Antibody Fv design against a y4mF family transcriptional regulator

The target is a y4mF family transcriptional regulator from an unclassified Aquiluna, or possibly one domain of it.

Target sequence: MKVSELIQSRRKDLGLTQIELADLADVSTRSLFELENGSNSMSLKRVLRILEALGLKIRIEVAKNE

Starting Fv: VH: QVQLQESGPGLVKPSETLSLTCTVSGGSISGIFLSWVRQPPGKGLEWIGYIYSSSKTYYNPSLKSRLTISVDMSKSQFSLTLSSATAADTAVYYCARAGEEGAPHDAAYWGQGTLVTVSS VL: DIVMTQSPLSLPVTPGEPASISCRSSQSLQQDDGFDKLAWYLQKPGQSPQLLIYLLSKRASGVPDRFSGSGSGTDFTLKISRVEAEDVGVYYCMQAQQLPSTFGQGTRLEIK

The predicted pose of the binder on its target:
Amino acid sequence: MKVSELIQSRRKDLGLTQIELADLADVSTRSLFELENGSNSMSLKRVLRILEALGLKIRIEVAKNE
Amino acid sequence: QVQLQESGPGLVKPSETLSLTCTVSGGSISGIFLSWVRQPPGKGLEWIGYIYSSSKTYYNPSLKSRLTISVDMSKSQFSLTLSSATAADTAVYYCARAGEEGAPHDAAYWGQGTLVTVSS
Amino acid sequence: DIVMTQSPLSLPVTPGEPASISCRSSQSLQQDDGFDKLAWYLQKPGQSPQLLIYLLSKRASGVPDRFSGSGSGTDFTLKISRVEAEDVGVYYCMQAQQLPSTFGQGTRLEIK
Repeated sequence: MKVSELIQSRRKDLGLTQIELADLADVSTRSLFELENGSNSMSLKRVLRILEALGLKIRIEVAKNE
Repeated sequence: QVQLQESGPGLVKPSETLSLTCTVSGGSISGIFLSWVRQPPGKGLEWIGYIYSSSKTYYNPSLKSRLTISVDMSKSQFSLTLSSATAADTAVYYCARAGEEGAPHDAAYWGQGTLVTVSS
Repeated sequence: DIVMTQSPLSLPVTPGEPASISCRSSQSLQQDDGFDKLAWYLQKPGQSPQLLIYLLSKRASGVPDRFSGSGSGTDFTLKISRVEAEDVGVYYCMQAQQLPSTFGQGTRLEIK
């Protein structure tokens, strides 16, 4: 599942509008809309605030033979 | 497992400040709604306010002029103060926290509640 | 403020029978994107409230499937398909669509 799809699906599961989630994460509603549609322009800091508001964590692992 | 516990004086004199603290263990207090709810004896529930990540507060307008909710991240605590207490503030006070699954504004975890009596 | 009105205020039931609790809001809870931020809580005797239903119809973790929520607009219903003795307590609806969040006045479910 793409990150954009996971974010949108999780937001809808929690019953949050884009406006509400953007407010909690201190990002613009437009930038959240673009992120959910696959944009990669948002800073990592803002993405992490969005994930936190959604109760999501990033796990980083050493990549092994692809 | 997330657990919440209210603490503070059970008796408050009229005109003084009602002050309570909720200690949260087994879960985060950042990035999640924390709330205070009260219940006068024998009566229904009343929402007091929410706080999100120490910076976003949402107060019941009926209490807003007297109300402060704050977070101490280092102690995993959040607090309620209600100034100029009156007999109408006598209630069981609950602290609560949203769940990881479920709507953010709904409380999945509750403290056991603490009775605060405002009386001379 | 959105006023939440519950009926009945007292609901005696026979174990094994269905029960239905109504909650009505003073204005619509529907938003443009279709979320109804309506929850149901149960407060068992001597206990703190516990979340049963959120977002109108979704059951909270550990809540038996005999509990179901439904409704739209201003009219909402909690149904218990077969009441058990452990279901005794006061049921509250709560809206979180607009601040302040508000509860209904409560419905006391009792065993006959």

All structures and binding outcomes here come from computation, not measurement. Binder residues carry H: for the heavy chain or L: for the light, numbered sequentially along each chain. Residues without a prefix are the target's.

The starting design sits across several helices and the loop from Gly15 to Thr17. L:Phe35 lies against that loop and Lys12, flanked by L:Leu55 on Gly15 and L:Asp33 on Thr17, while L:Lys37 forms a salt bridge with Glu20. In CDR-H3, H:Glu101 pairs with Arg10, the H:Glu100 backbone hydrogen-bonds to the same arginine, and H:Pro104 rests on Leu14 and Leu16.

H:Phe33, H:Tyr52 and H:Lys56 gather around Leu24. The tyrosine also meets Ala53, and the lysine reaches Asp26 and the Asp23 backbone. H:Ser30 hydrogen-bonds to Glu52. Each variant is made from, and compared with, the best design so far, called the template.

1. Introduce H:Y52W, H:G102S and L:K37F, and what you get is a large decline in predicted binding. No reliable pose emerges, so causes can only be inferred. Phenylalanine cannot keep the salt bridge from L:Lys37 to Glu20, and tryptophan may fit poorly where H:Tyr52 meets Leu24 and Ala53.

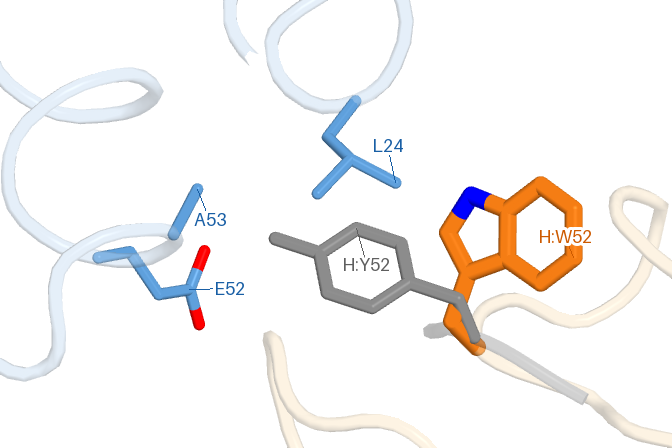
H:Y52W laid onto the template's pose near Leu24, Glu52 and Ala53, with the old side chain gray, the new one orange and target residues blue. Only one of the repeated predictions is pictured each time, with dashes for its possible hydrogen bonds; the description keeps to bonds found in a majority of the models.

2. The variant with H:G102I and L:K37R is classed as about neutral in predicted affinity. Arginine keeps the positive charge and the Glu20 salt bridge, adding a hydrogen bond to the Gly15 backbone. Isoleucine, like the glycine before it, only grazes Leu14. The template stays as it is.

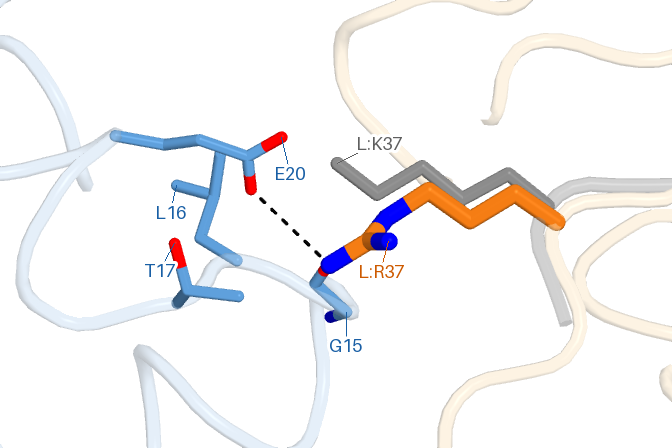
L:K37R beside Gly15, Leu16, Thr17 and Glu20.

3. Under evaluation are L:Q31N, L:Y54H and L:L55R, and the result is predicted to be a far looser binder. The Fv cannot be placed with confidence. Of the original residues, only L:Leu55 makes firm contact, against Gly15, and a long, charged arginine may suit that spot poorly.

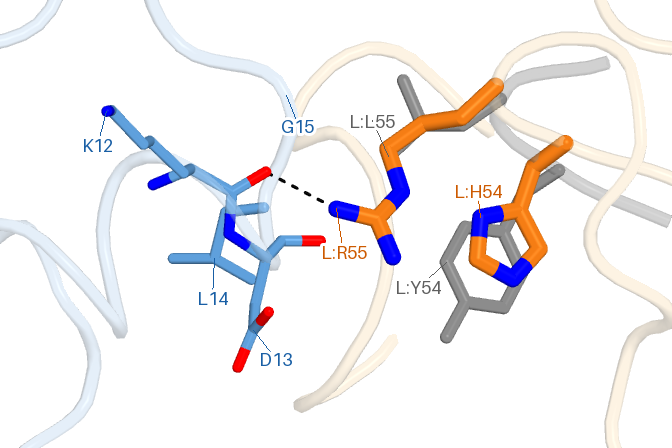
L:L55R and L:Y54H with the stretch from Lys12 to Gly15.

4. The modeled complex suggests that H:F33V, H:A103N and H:H105L together tighten binding. Where alanine only brushed Leu14, H:Asn103 makes a backbone-to-backbone hydrogen bond with it, and its side-chain amide bonds to the backbone of Leu14 and Gly15. This plausibly outweighs losing H:Phe33 from Leu24, though no change is tested alone. Neither H:Val33 nor H:Leu105 makes lasting contact. Elsewhere, H:Lys56 trades its Asp26 salt bridge for packing against Asp23, and H:Pro104 leaves Leu14. This variant becomes the template.

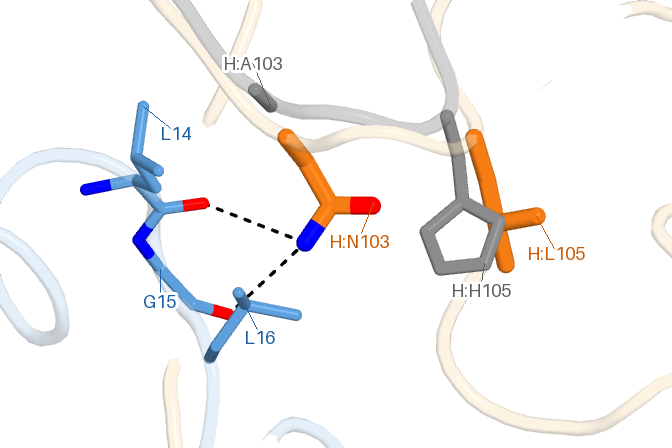
H:A103N and H:H105L with Leu14, Gly15 and Leu16.

5. Following H:G31R, H:G102F and L:L55V, predicted binding is greatly reduced. Yet H:Arg31 gains a salt bridge with Glu52, L:Val55 still rests on Gly15, and H:Phe102 skims Leu14 as glycine did. The light chain even adds contacts with Gly15 and Asp13. The contacts do not explain this loss.

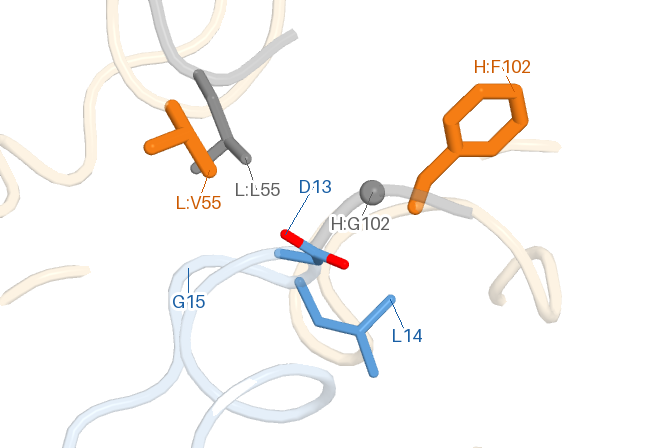
L:L55V and H:G102F with Asp13, Leu14 and Gly15.

6. Introduce H:Y50F, H:P104L and L:K58Y, and you get a steep fall in computed binding, with no dependable pose. In the template, H:Tyr50 and L:Lys58 touch the target only lightly, whereas H:Pro104 sits on Leu16. Proline also restricts the backbone, so replacing it may unsettle the neighboring H:Asn103.

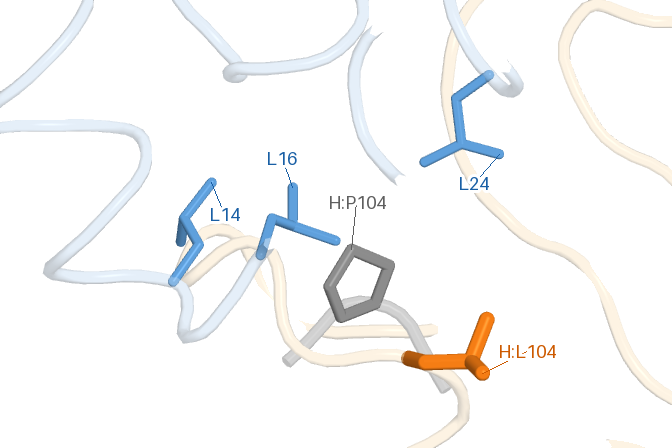
H:P104L laid onto the template's pose near Leu14, Leu16 and Leu24.

7. The pair H:G31M and H:Y50K is predicted to be strongly affinity-reducing. Methionine lies against Arg49 and Glu52, while lysine gives up the tyrosine's light touch on Leu24. The pose shifts: H:Tyr58 reaches Asp23 and H:Leu105 reaches Leu16, but H:Tyr52 loses its packing and hydrogen bond with Ala53, and H:Lys56 its bond to the Asp23 backbone. The lost contacts may matter more than the new ones.

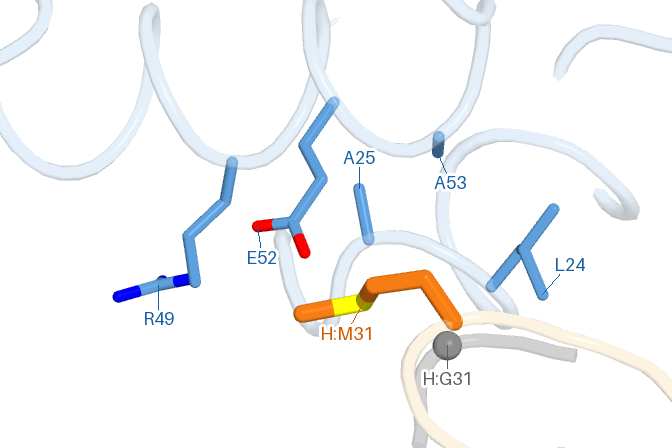
H:G31M near Arg49, Glu52 and Ala53, with the old binder laid onto the new pose.

8. With H:G102A, H:P104D and L:F35I under evaluation, the expected result is a much looser binder. No trustworthy pose is found. Aspartate would put a charge against the hydrophobic Leu16, and isoleucine lacks the flat ring that L:Phe35 lays over Lys12, Gly15 and Leu16. Either could be costly.

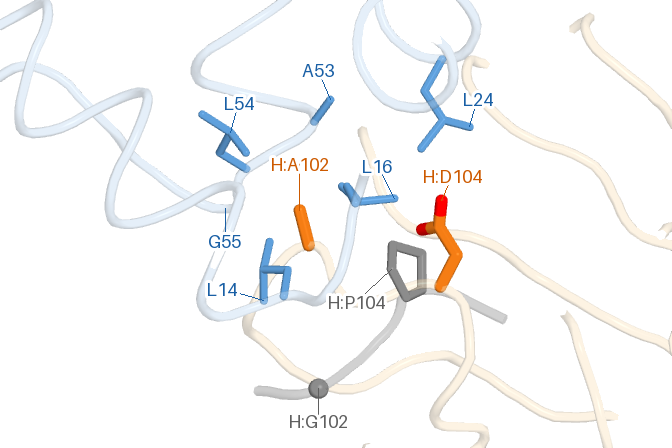
H:P104D and H:G102A laid onto the template's pose near Leu14, Leu16 and Leu24.

9. Modeling suggests that H:S30Y and H:G31Y loosen binding. In the template, both positions sit at the fringe of Glu52. H:Tyr31 now leans on that glutamate, while H:Tyr30 finds no stable partner. Bulky rings may offer little at this charged edge.

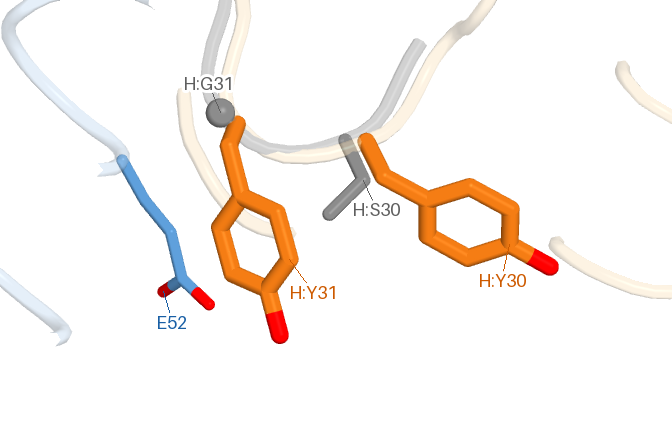
H:G31Y and H:S30Y with Glu52.

10. Following H:G31E and H:Y52F, computed binding is sharply reduced, and the pose is uncertain. Phenylalanine lacks the hydroxyl with which H:Tyr52 hydrogen-bonds to the Ala53 backbone in the template. The new glutamate may also repel Glu52, and the two effects cannot be separated.

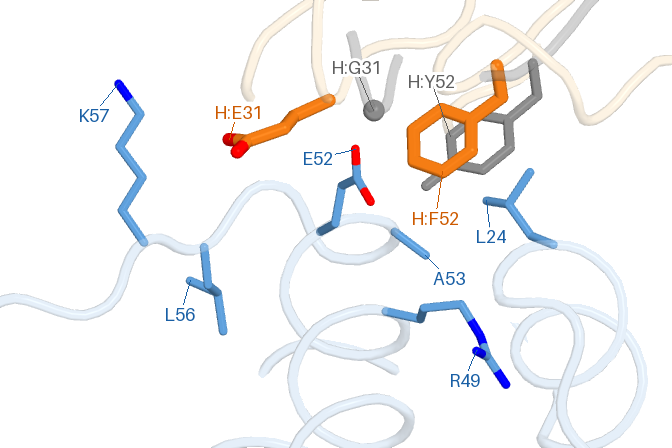
H:Y52F and H:G31E with Leu24, Glu52 and Ala53.

11. Introduce H:V33Y, H:Y52E and H:P104A, and the prediction is a large decline in binding. No convincing complex forms in the model. Glutamate is probably a poor substitute for an aromatic ring on the nonpolar Leu24 and Ala53, and alanine offers Leu16 less surface than proline does.

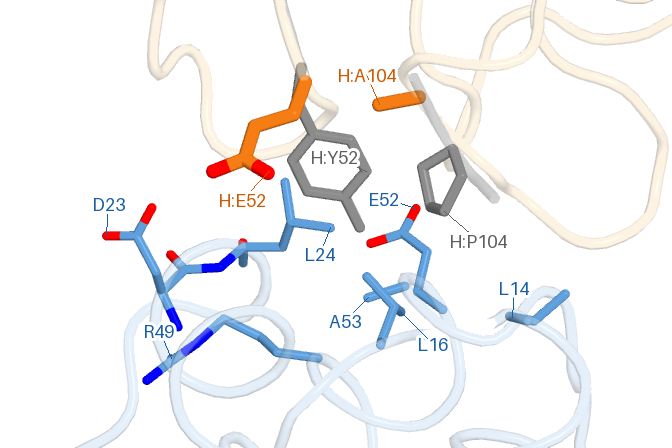
H:Y52E and H:P104A laid onto the template's pose near Leu16, Leu24 and Ala53.

12. The combination H:Y52L, H:E100M and H:N103Y is classed as greatly reducing predicted affinity, and its placement is unresolved. H:Glu100 holds Arg10 through its backbone, which methionine could also do. The likelier costs are losing the H:Tyr52 ring and the H:Asn103 amide that bonds to Leu14 and Gly15.

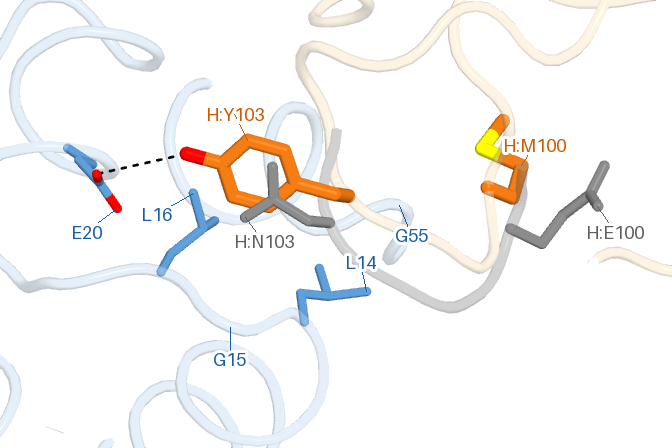
H:N103Y and H:E100M with Leu14, Gly15, Leu16 and Glu20.

13. Here it is H:Y50I and H:Y52F that are evaluated, and the modeled binder is far looser, with no reliable pose. As in variant 10, the hydroxyl that reaches Ala53 is gone. The repetition suggests that it matters, although H:Tyr50, at the edge of Leu24, is also replaced in the weaker variants 6 and 7.

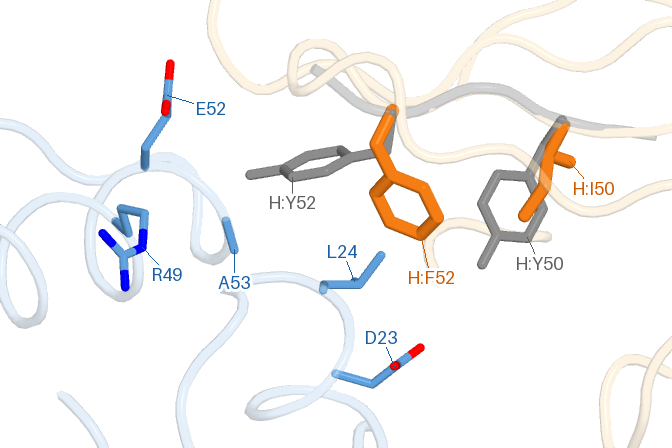
H:Y52F and H:Y50I laid onto the template's pose near Asp23, Leu24 and Ala53.

14. The modeled complex suggests that H:G31K, H:V33L and H:G102M weaken binding. Lysine forms a salt bridge with Glu52, while leucine and methionine just brush Leu24 and Leu14, respectively. H:Tyr58 also engages Asp23, and L:Asp33 pairs with Arg11. These gains leave the decline unexplained, though it echoes the other variants that replace H:Gly31.

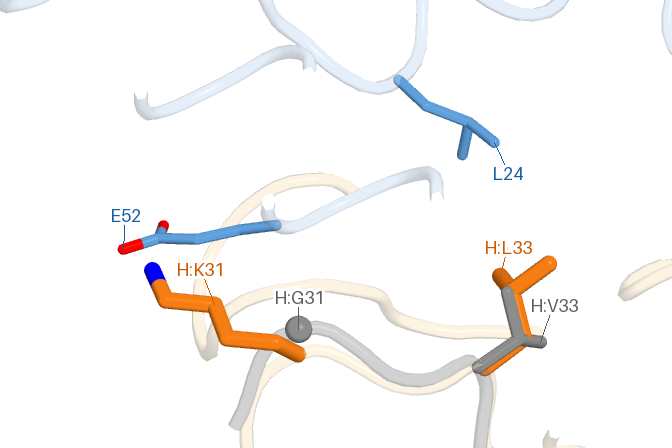
H:G31K and H:V33L with Leu24 and Glu52.

15. Following H:Y50P, H:Y52D and L:F35Y, expected binding is much reduced, and no pose can be trusted. Proline may distort the strand leading into CDR-H2, and aspartate removes the ring from Leu24 and Ala53. The added hydroxyl of L:Tyr35 might also crowd the Gly15 loop.

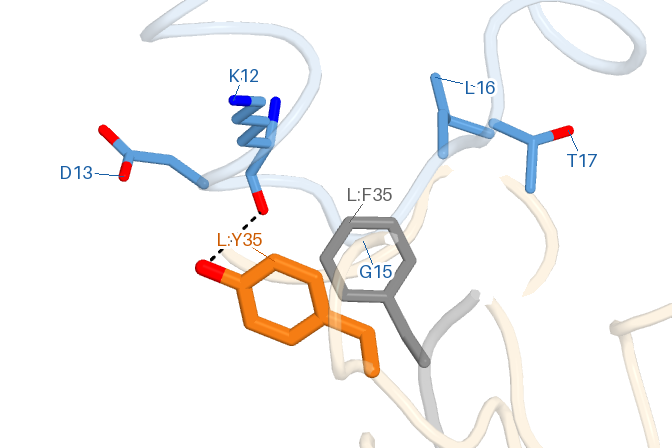
L:F35Y with Lys12, Gly15, Leu16 and Thr17.

16. Introduce H:E101N and H:G102I, and what you get is an improvement in predicted binding. H:Asn101 replaces the salt bridge to Arg10 with a hydrogen bond, H:Ile102 still only grazes Leu14, and L:Lys58 gains a hydrogen bond to the Asp13 backbone. Since H:G102I also appears in the neutral variant 2, the asparagine may be responsible, but that comparison involves a different template and partner change. Both changes are carried forward.

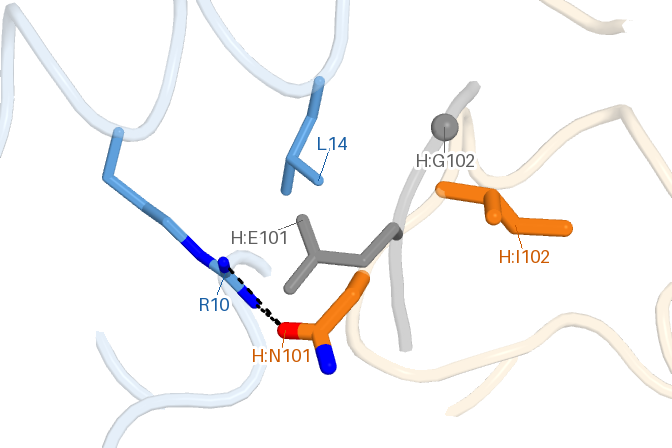
H:E101N and H:G102I with Arg10 and Leu14.

17. The set H:S30R, L:Q30L and L:D33E is predicted to be roughly affinity-neutral. H:Arg30 settles against Glu52, L:Leu30 makes no lasting contact, and the longer L:Glu33 exchanges packing on Thr17 for a salt bridge with Arg11. These positions seem to tolerate the changes, and the template stands.

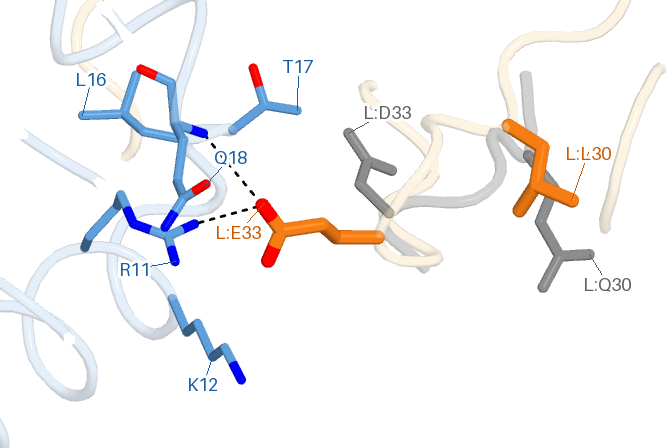
L:D33E and L:Q30L with Arg11, Lys12 and Thr17.

The best design is variant 16, carrying H:F33V, H:E101N, H:G102I, H:A103N and H:H105L with the original light chain. It is predicted to bind far better than the start, and its interface is modeled with moderate confidence.

Final design: VH: QVQLQESGPGLVKPSETLSLTCTVSGGSISGIVLSWVRQPPGKGLEWIGYIYSSSKTYYNPSLKSRLTISVDMSKSQFSLTLSSATAADTAVYYCARAGENINPLDAAYWGQGTLVTVSS VL: DIVMTQSPLSLPVTPGEPASISCRSSQSLQQDDGFDKLAWYLQKPGQSPQLLIYLLSKRASGVPDRFSGSGSGTDFTLKISRVEAEDVGVYYCMQAQQLPSTFGQGTRLEIK

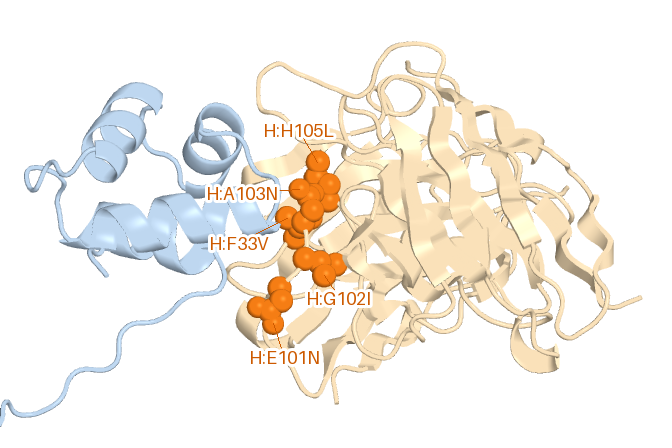
The whole final complex, with the target pale blue, the binder pale orange and the side chains that differ from the start as orange spheres.

What does this target want? Every variant combines changes, so lessons about single positions are inferences. The predictions favor hydrogen bonds to the backbone from Asp13 to Gly15, supplied by the amide of H:Asn103 and by L:Lys37 and L:Lys58. They favor nonpolar packing alongside: L:Phe35 and L:Leu55 around Gly15, H:Pro104 on Leu16 and Leu24, and H:Tyr52 on Leu24 and Ala53. Positive side chains at L:37 and H:56 complement Glu20 and Asp23, while Arg10 is served by the H:Glu100 backbone and a neutral amide at H:101.

The predictions disfavor every variant that replaces H:Tyr50, H:Tyr52, H:Pro104 or L:Phe35, even conservatively, or that enlarges H:Gly31. A new salt bridge to Glu52 is no assurance of tighter predicted binding.